The target is an archaeal NYN domain-containing protein, possibly just one domain of it. Its binding site combines a largely hydrophobic helical surface, edged with charged residues, with neighbouring strands and a short loop.

Target sequence: MKKVVLFIDGNNFYFGLKKLYGDSRNLSLFNFKKFGEIMAGKNDLLRIFYYNASLDFSDNQEKYWKQQKFFERLKNTEKVKLILCRLQKRKIKGANQFHYVIKGDDIHLAVDMVKGAYENAFDVAVLVSGDGDFVRAVEVVQEKGKSVENAYFKSLFSWHLKQECSKSIRLTTNILDKCFDKPKPKKDLKTY

The starting design is an 83-residue minibinder: MSEQQRLIEQLRRIIEAAMAAAREVMKSLKGDGTVEAFIRGVEIFDQMAEKSTEFLETGDEEIFEEIMELAQEHKELYERALQ

The two are predicted to dock like this:
């Protein structure tokens, strides 16, 4: 049985879900363990890595809180490791200016995937992204005898990435509908 | 402009340059040498980011000097790997 690890480009994935579902689904109910099991199929799902930077609270408070709720679900999901590469707005000491720390989520994803291939941490990497900047990392992983499968949204794909990966899976509502949990019932339904 | 404000702006440029270099190596990966350099370079970048947070919170110029040393190591690593 092959060992499978998922590497999820968080911004790509979250934007893809929002584009596909809009407000018709509560994205905080998306169950990444169910998603990983579907992507692994008959194989052994070892780990799901989710790479992202937090949105800045000051940019859009509503979007920030929605993302934080989404991250809380992620952090509480078995086999999921959330890796935050922060975009931080820091007040400069004694001034009304801010300093920004630039995010590095893409390089951390790439490093983990390549390092895992060299360390024999998996047989199959499922790269959940449409970013063509990963093509060289994919080639390296496959040169080490591992398979890379590309899971992507129609709205966010790279032809070169699709060509380089051993298998490609378009993420549709037919697949993703299966990954949403049901809302928990609330006792306040008895009050008027 | 104060000396500390100039250091903070210099720090921003250093971090941005290191990130850009890491992305160029990521897009140029080939053989074991560039892979080893990429892995080590991201480790150094993470140390730079951690110390940058500390510098911004404390203003300690010795921490800034440590960041500069890491930045030089990062630069030399990638230059050797891409020869």
């Amino acid at each position: 049985m092959k060992k499978v690890v998922l590497f999820i480009d968080g911004n790509n994935f979250y934007f893809g879900l929002k584009k596909l579902y809009g407000d018709s689904r509560n994205l905080s109910l998306f169950n990444f363990k169910k998603f990983g099991e579907i992507m692994a199929g008959k194989n052994d799902l070892l780990r799901i890595f989710y790479y992202n930077a937090s949105l800045d609270f000051s940019d859009n408070q509503e979007k920030y809180w929605k993302q934080q709720k989404f991250f809380e679900r992620l952090k509480n999901t078995e086999k999921v490791k959330l890796i935050l590469c922060r975009l931080q707005k820091r007040k400069i000491k004694g001034a009304n200016q801010f300093h920004y720390v630039i995010k590095g989520d893409d390089i951390h994803l790439a490093v983990d995937m390549v390092k895992g291939a060299y360390e024999n941490a998996f047989d199959v990497a499922v790269l959940v992204s449409g970013d063509g900047d990963f093509v060289r990392a994919v080639e390296v992983v496959q040169e080490k005898g591992k398979s890379v499968e590309n899971a992507y949204f129609k709205s966010l794909f790279s032809w070169h990435l699709k060509q380089e990966c051993s298998k490609s899976i378009r993420l549709t509502t037919n697949i993703l509908d299966k990954c949403f949990d049901k809302p928990k019932p609330k006792k306040d339904l008895k009050t008027y | 402009m104060s000396e500390q404000q100039r250091l903070i702006e210099q720090l921003r440029r250093i971090i941005e340059a290191a990130m850009a270099a890491a992305r160029e190596v990521m897009k140029s990966l080939k053989g074991d040498g560039t892979v080893e350099a990429f892995i080590r370079g991201v480790e150094i970048f993470d140390q730079m980011a951690e110390k940058s947070t500390e510098f911004l919170e404390t203003g300690d110029e010795e921490i800034f000097e440590e960041i500069m040393e890491l930045a030089q190591e990062h630069k030399e690593l990638y230059e050797r790997a891409l020869q």

Every structure and binding outcome here comes from prediction, not from experiment. Target residues are written with letter and number, such as I107, and binder residues by position. Each variant is compared with the parent sequence, the best design so far.

Is it worth changing M to V at position 19 and A to G at position 22, in the binder's first helix? The methionine lies against I102, K103, G104 and I107, and the alanine against I107. Probably, yes: a gain in binding is predicted, and this variant becomes the parent sequence. Valine keeps only K103, glycine grazes I107, and position 26 picks up D106. These contacts do not readily explain the gain.

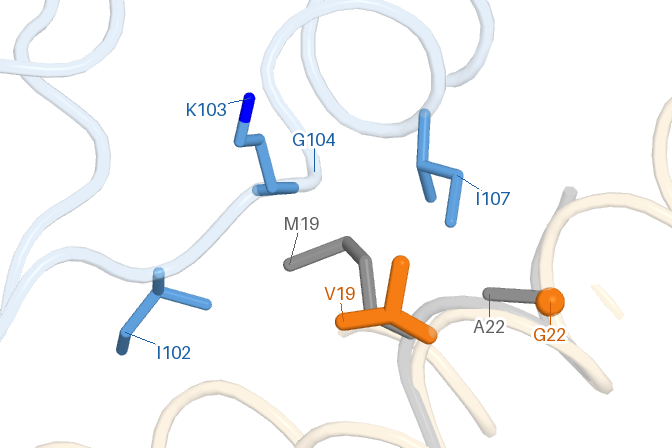
M to V at position 19 and A to G at 22 near I102, K103, G104 and I107, with the old binder overlaid on the new pose (old side chains gray, new orange, target blue). In every panel, a dashed line is a polar contact in that particular model; the description keeps to bonds found in a majority of the models.

What happens to binding with L to D at position 29, D to W at 32, F to D at 38 and D to L at 46? The leucine touches A137 and its backbone hydrogen-bonds to R136. The aspartates bond to Y118 and H108, and the phenylalanine covers I107, A110 and V111. Predicted binding weakens sharply, and no reliable bound arrangement emerges. Placing charges against hydrophobic surface is a plausible cause.

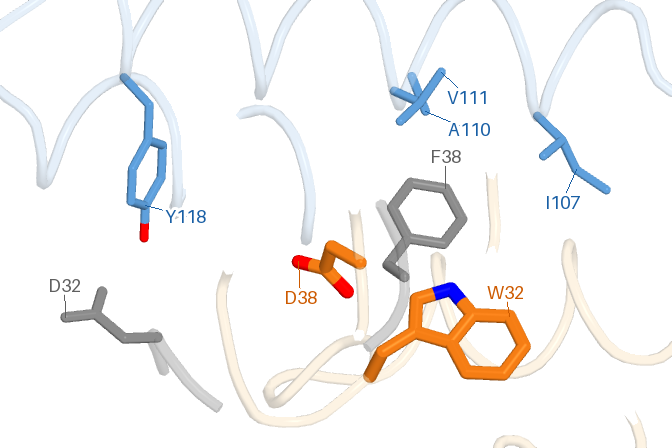
F to D at position 38 and D to W at 32, overlaid on the parent's pose beside I107, A110, V111 and Y118.

Would M to L at position 26 and K to N at 27 be a step backward? The methionine meets D106, A110 and D133, and the lysine rests on D133. Yes, modelled binding worsens greatly. Leucine retains only A110, and asparagine hardly reaches the target. The shorter side chains may leave this patch underfilled.

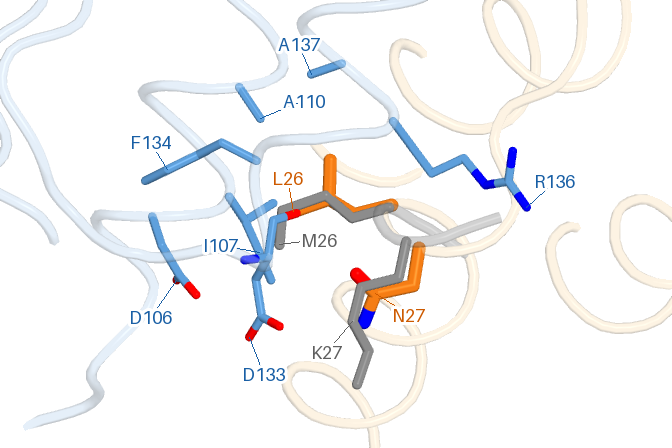
M to L at position 26 and K to N at 27, with D106, A110 and D133.

Could S to T at position 2, I to L at 15, A to M at 49 and T to Q at 53 tighten the hold? Position 2 has no lasting contact and 15 touches I102. In the second helix, 49 only brushes L87 and I102, and 53 brushes L87 and Q88. Yes, a tighter hold is predicted, and all four substitutions enter the parent sequence. Methionine spreads over C85, R86, L87 and I102, while glutamine hydrogen-bonds to the Q88 backbone. Their longer reach toward the strands probably helps, though neither is tested alone.

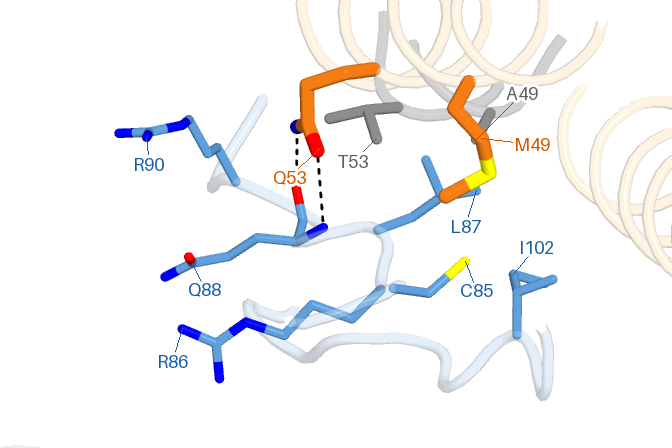
A to M at position 49 and T to Q at 53, with C85, R86, L87, Q88 and I102.

Are V to I at position 19 and F to D at 38 worth making? The valine now contacts G104 and I107, and the phenylalanine I107, A110 and V111. Probably not; binding is predicted to fall steeply. Isoleucine shifts to I102, and aspartate scarcely meets V111. Trading a large nonpolar ring for a small charged group is the likelier problem.

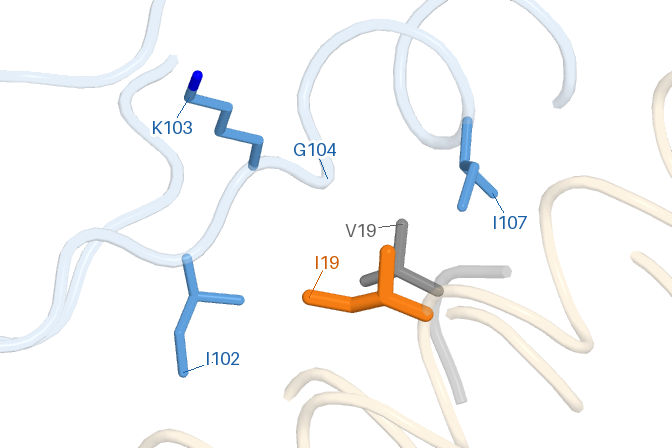
V to I at position 19, with I102, K103, G104 and I107.

What do E to S at position 16, D to S at 32, V to R at 35 and Q to R at 53 do to binding? The glutamate skims V101 and I102, the aspartate bonds to Y118, the valine nestles among V114, Y118 and V140, and the glutamine bonds to Q88. They weaken predicted binding. Neither serine holds a contact, arginine at 35 forms a salt bridge with E143, and arginine at 53 bonds to the R86 backbone. These new links apparently cannot repay the losses at V114, Y118 and Q88.

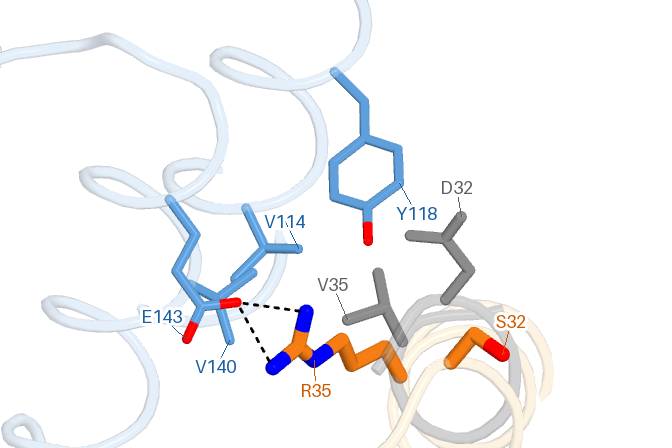
V to R at position 35 and D to S at 32, with V114, Y118, V140 and E143.

Would R to V at position 12 and M to F at 26 set the binder back? The arginine grazes Y100, while the methionine sits among I107, A110, D133 and F134. No, the prediction is more like standing still, and the parent sequence stays. Valine meets Y100 and I102. Phenylalanine keeps methionine's partners and adds D106, suggesting that another far-reaching hydrophobic side chain can serve here.

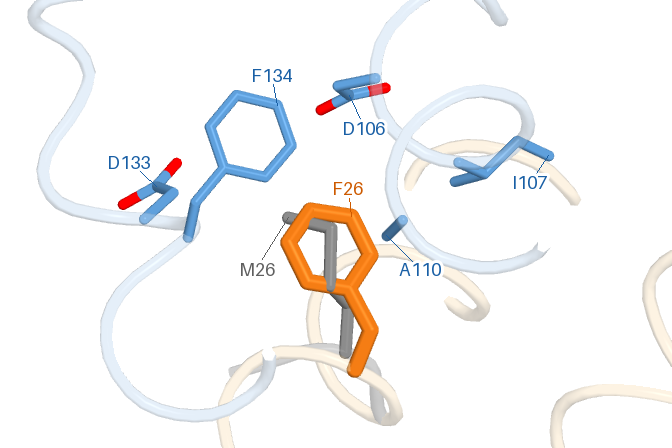
M to F at position 26, with D106, I107, A110, D133 and F134.

Could L to E at position 29, K to Y at 30, F to H at 38 and L to Q at 56 give a firmer grip? In the binder's loop, 29 engages R136, A137 and V140, and 30 brushes R136 and E143. Position 38 covers I107, A110 and V111, and 56 touches L87 and Y100. No, the computed grip is far looser. Tyrosine rests on R136 and V140, and glutamine bonds to Q88 and R90, but glutamate merely skims R136 and histidine keeps only V111. Lost hydrophobic contact probably outweighs the additions.

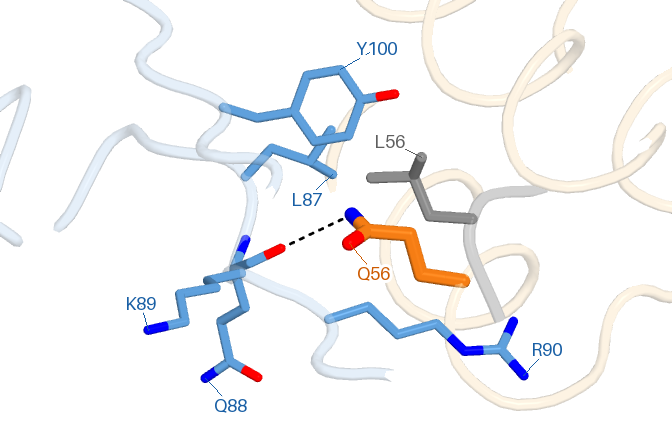
L to Q at position 56, with L87, Q88, R90 and Y100.

Is there value in E to A at position 9 and R to I at 12? The glutamate has no stable partner, and the arginine only just reaches Y100. Not for binding; no change is expected, and neither substitution is kept. Isoleucine settles against Y100 and I102, so an added contact need not improve a design.

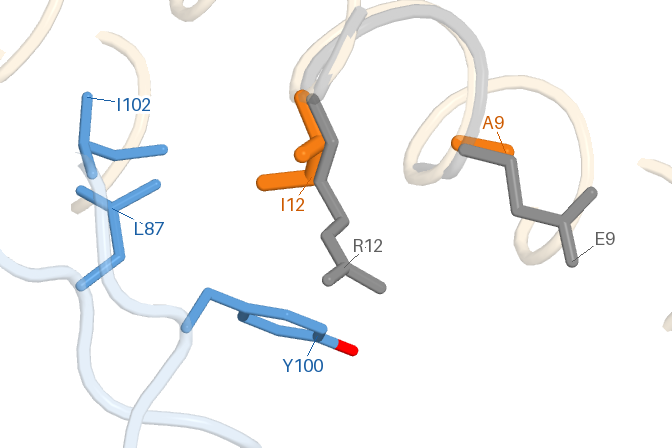
R to I at position 12 and E to A at 9, with L87, Y100 and I102.

How does binding respond to R to Q at position 23, D to N at 32, F to S at 38 and Q to R at 53? The original arginine pairs with D106 and bonds to the K103 backbone. Positions 32 and 53 bond to Y118 and Q88, and 38 lies over I107, A110 and V111. Binding is predicted to weaken greatly. The K103 bond survives, but the D106, Y118 and Q88 bonds go, with 53 turning to R86. Serine hardly touches V111, and probably leaves that hydrophobic patch uncovered.

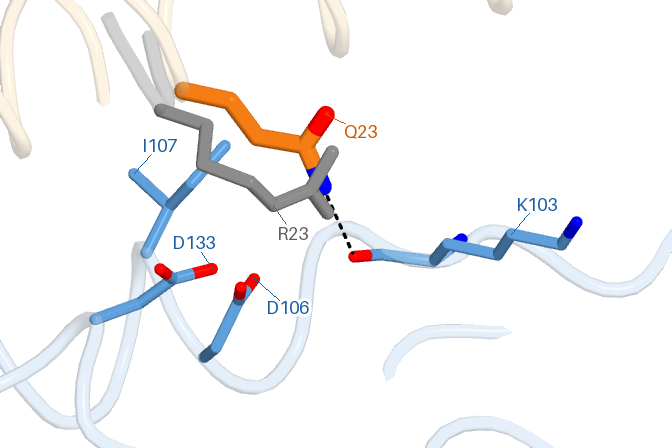
R to Q at position 23, with K103, D106, I107 and D133.

Would F to K at position 45 and D to Q at 46 be a step backward? This phenylalanine contacts C85, I102 and H108, and the aspartate hydrogen-bonds to H108. Yes, predicted binding worsens. Lysine only brushes I107, and glutamine H108. The binder seems to lose a bridge between the target's strands and helix.

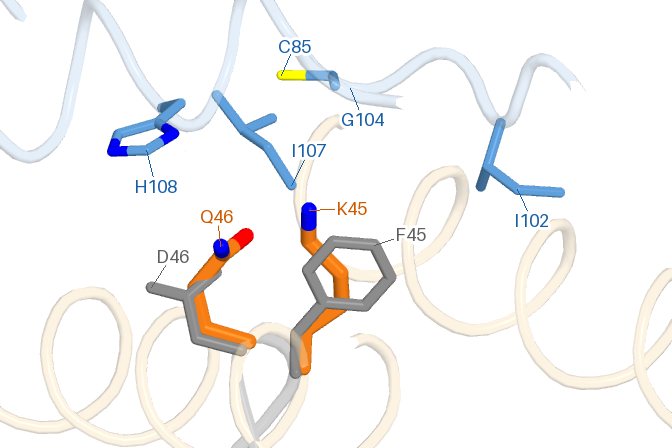
F to K at position 45 and D to Q at 46, with C85, I102, I107 and H108.

Could R to E at position 12, R to F at 23, M to V at 26 and I to A at 39 strengthen the hold? Position 12 grazes Y100, 23 bonds to K103 and D106, 26 contacts I107, A110, D133 and F134, and 39 meets V111 and K115. No, a much looser hold is modelled. Glutamate finds H99 and V101, and phenylalanine lies against D106, I107 and D133 without arginine's bonds. Valine loses all of methionine's partners and alanine loses V111, plausibly hollowing out the interface.

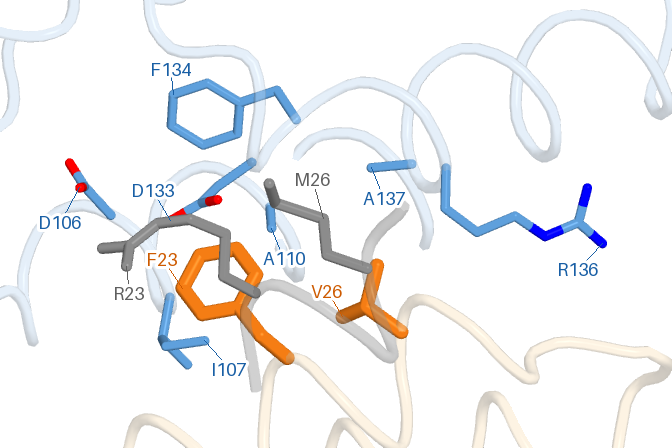
M to V at position 26 and R to F at 23, with D106, I107, A110, D133 and F134.

Is it worth trying R to H at position 12, M to I at 26, K to M at 30 and Q to F at 53? Position 12 skims Y100, 30 skims R136 and E143, 26 spans I107, A110, D133 and F134, and 53 bonds to Q88. Probably not; binding is expected to fall. Histidine meets Y100, and the new methionine finds no lasting partner. Isoleucine misses D133 and F134, while phenylalanine rests on L87 without the Q88 bond. Either loss could contribute.

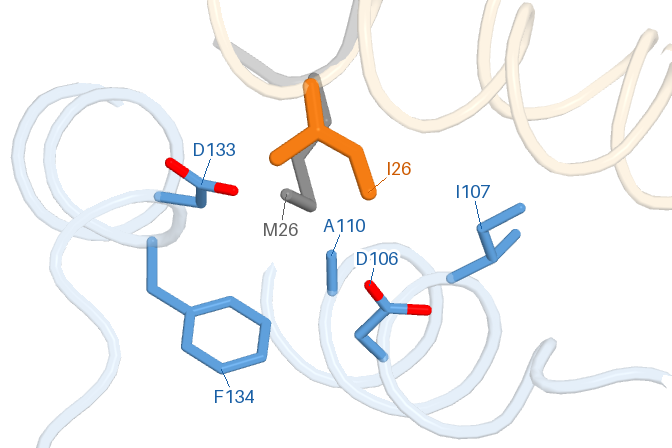
M to I at position 26, with I107, A110, D133 and F134.

What do R to Q at position 23 and Q to N at 53 do to binding? The arginine links to K103 and D106, and the glutamine to the Q88 backbone. Nothing notable; predicted binding holds steady, and the parent sequence stays. The new glutamine hydrogen-bonds to D106 and asparagine preserves the Q88 bond, so similar polar links appear to suffice.

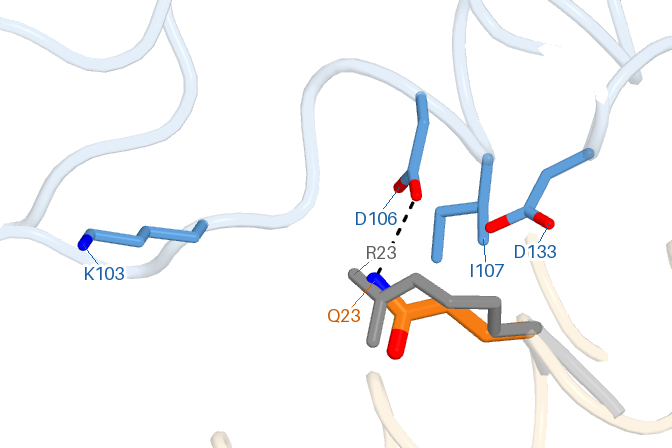
R to Q at position 23, beside K103, D106, I107 and D133.

Would R to E at position 12, E to D at 16, L to I at 56 and E to P at 57 cost the binder anything? Position 12 brushes Y100, 16 brushes V101 and I102, 56 touches L87 and Y100, and 57 has no steady partner. No, computed binding stays about level, and the variant is not carried forward. Glutamate at 12 meets Y100, isoleucine keeps L87, and the other two make only glancing contact. This edge of the interface seems tolerant.

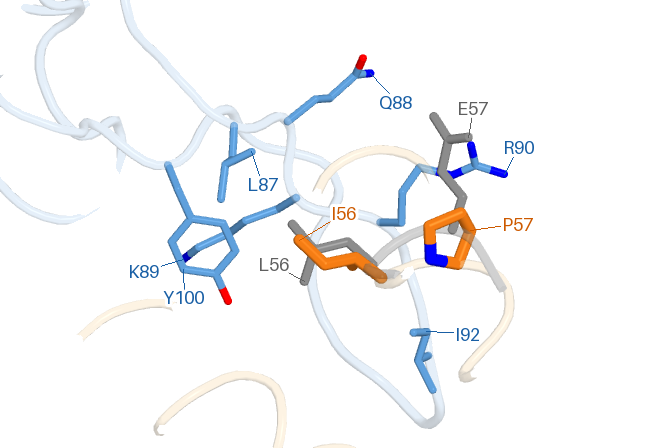
L to I at position 56 and E to P at 57, with L87, R90 and Y100.

The best design overall is predicted to bind better than the start, with a confidently modelled interface. It carries S to T at position 2, I to L at 15, M to V at 19, A to G at 22, A to M at 49 and T to Q at 53.

Final sequence: MTEQQRLIEQLRRILEAAVAAGREVMKSLKGDGTVEAFIRGVEIFDQMMEKSQEFLETGDEEIFEEIMELAQEHKELYERALQ

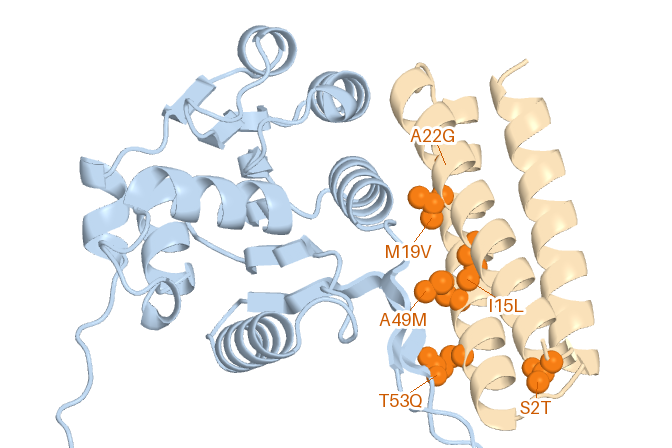
The final complex, with the target pale blue, the binder pale orange and side chains that differ from the start as orange spheres.

Because every variant combines substitutions, the needs of individual positions are inferences. Against the target's helices, the predictions favor broad hydrophobic cover: phenylalanine at position 38, methionine or phenylalanine at 26, and nonpolar side chains at 29, 35 and 39. Toward the strands, they favor phenylalanine at 45, methionine at 49, and glutamine or asparagine at 53 to bond with the Q88 backbone. Around this core, they favor polar partners for D106, Y118 and H108 at positions 23, 32 and 46, respectively. They argue against polar or charged replacements at 38, shorter branched side chains at 26, and charges at 29, 35 or 45, even where a new salt bridge forms.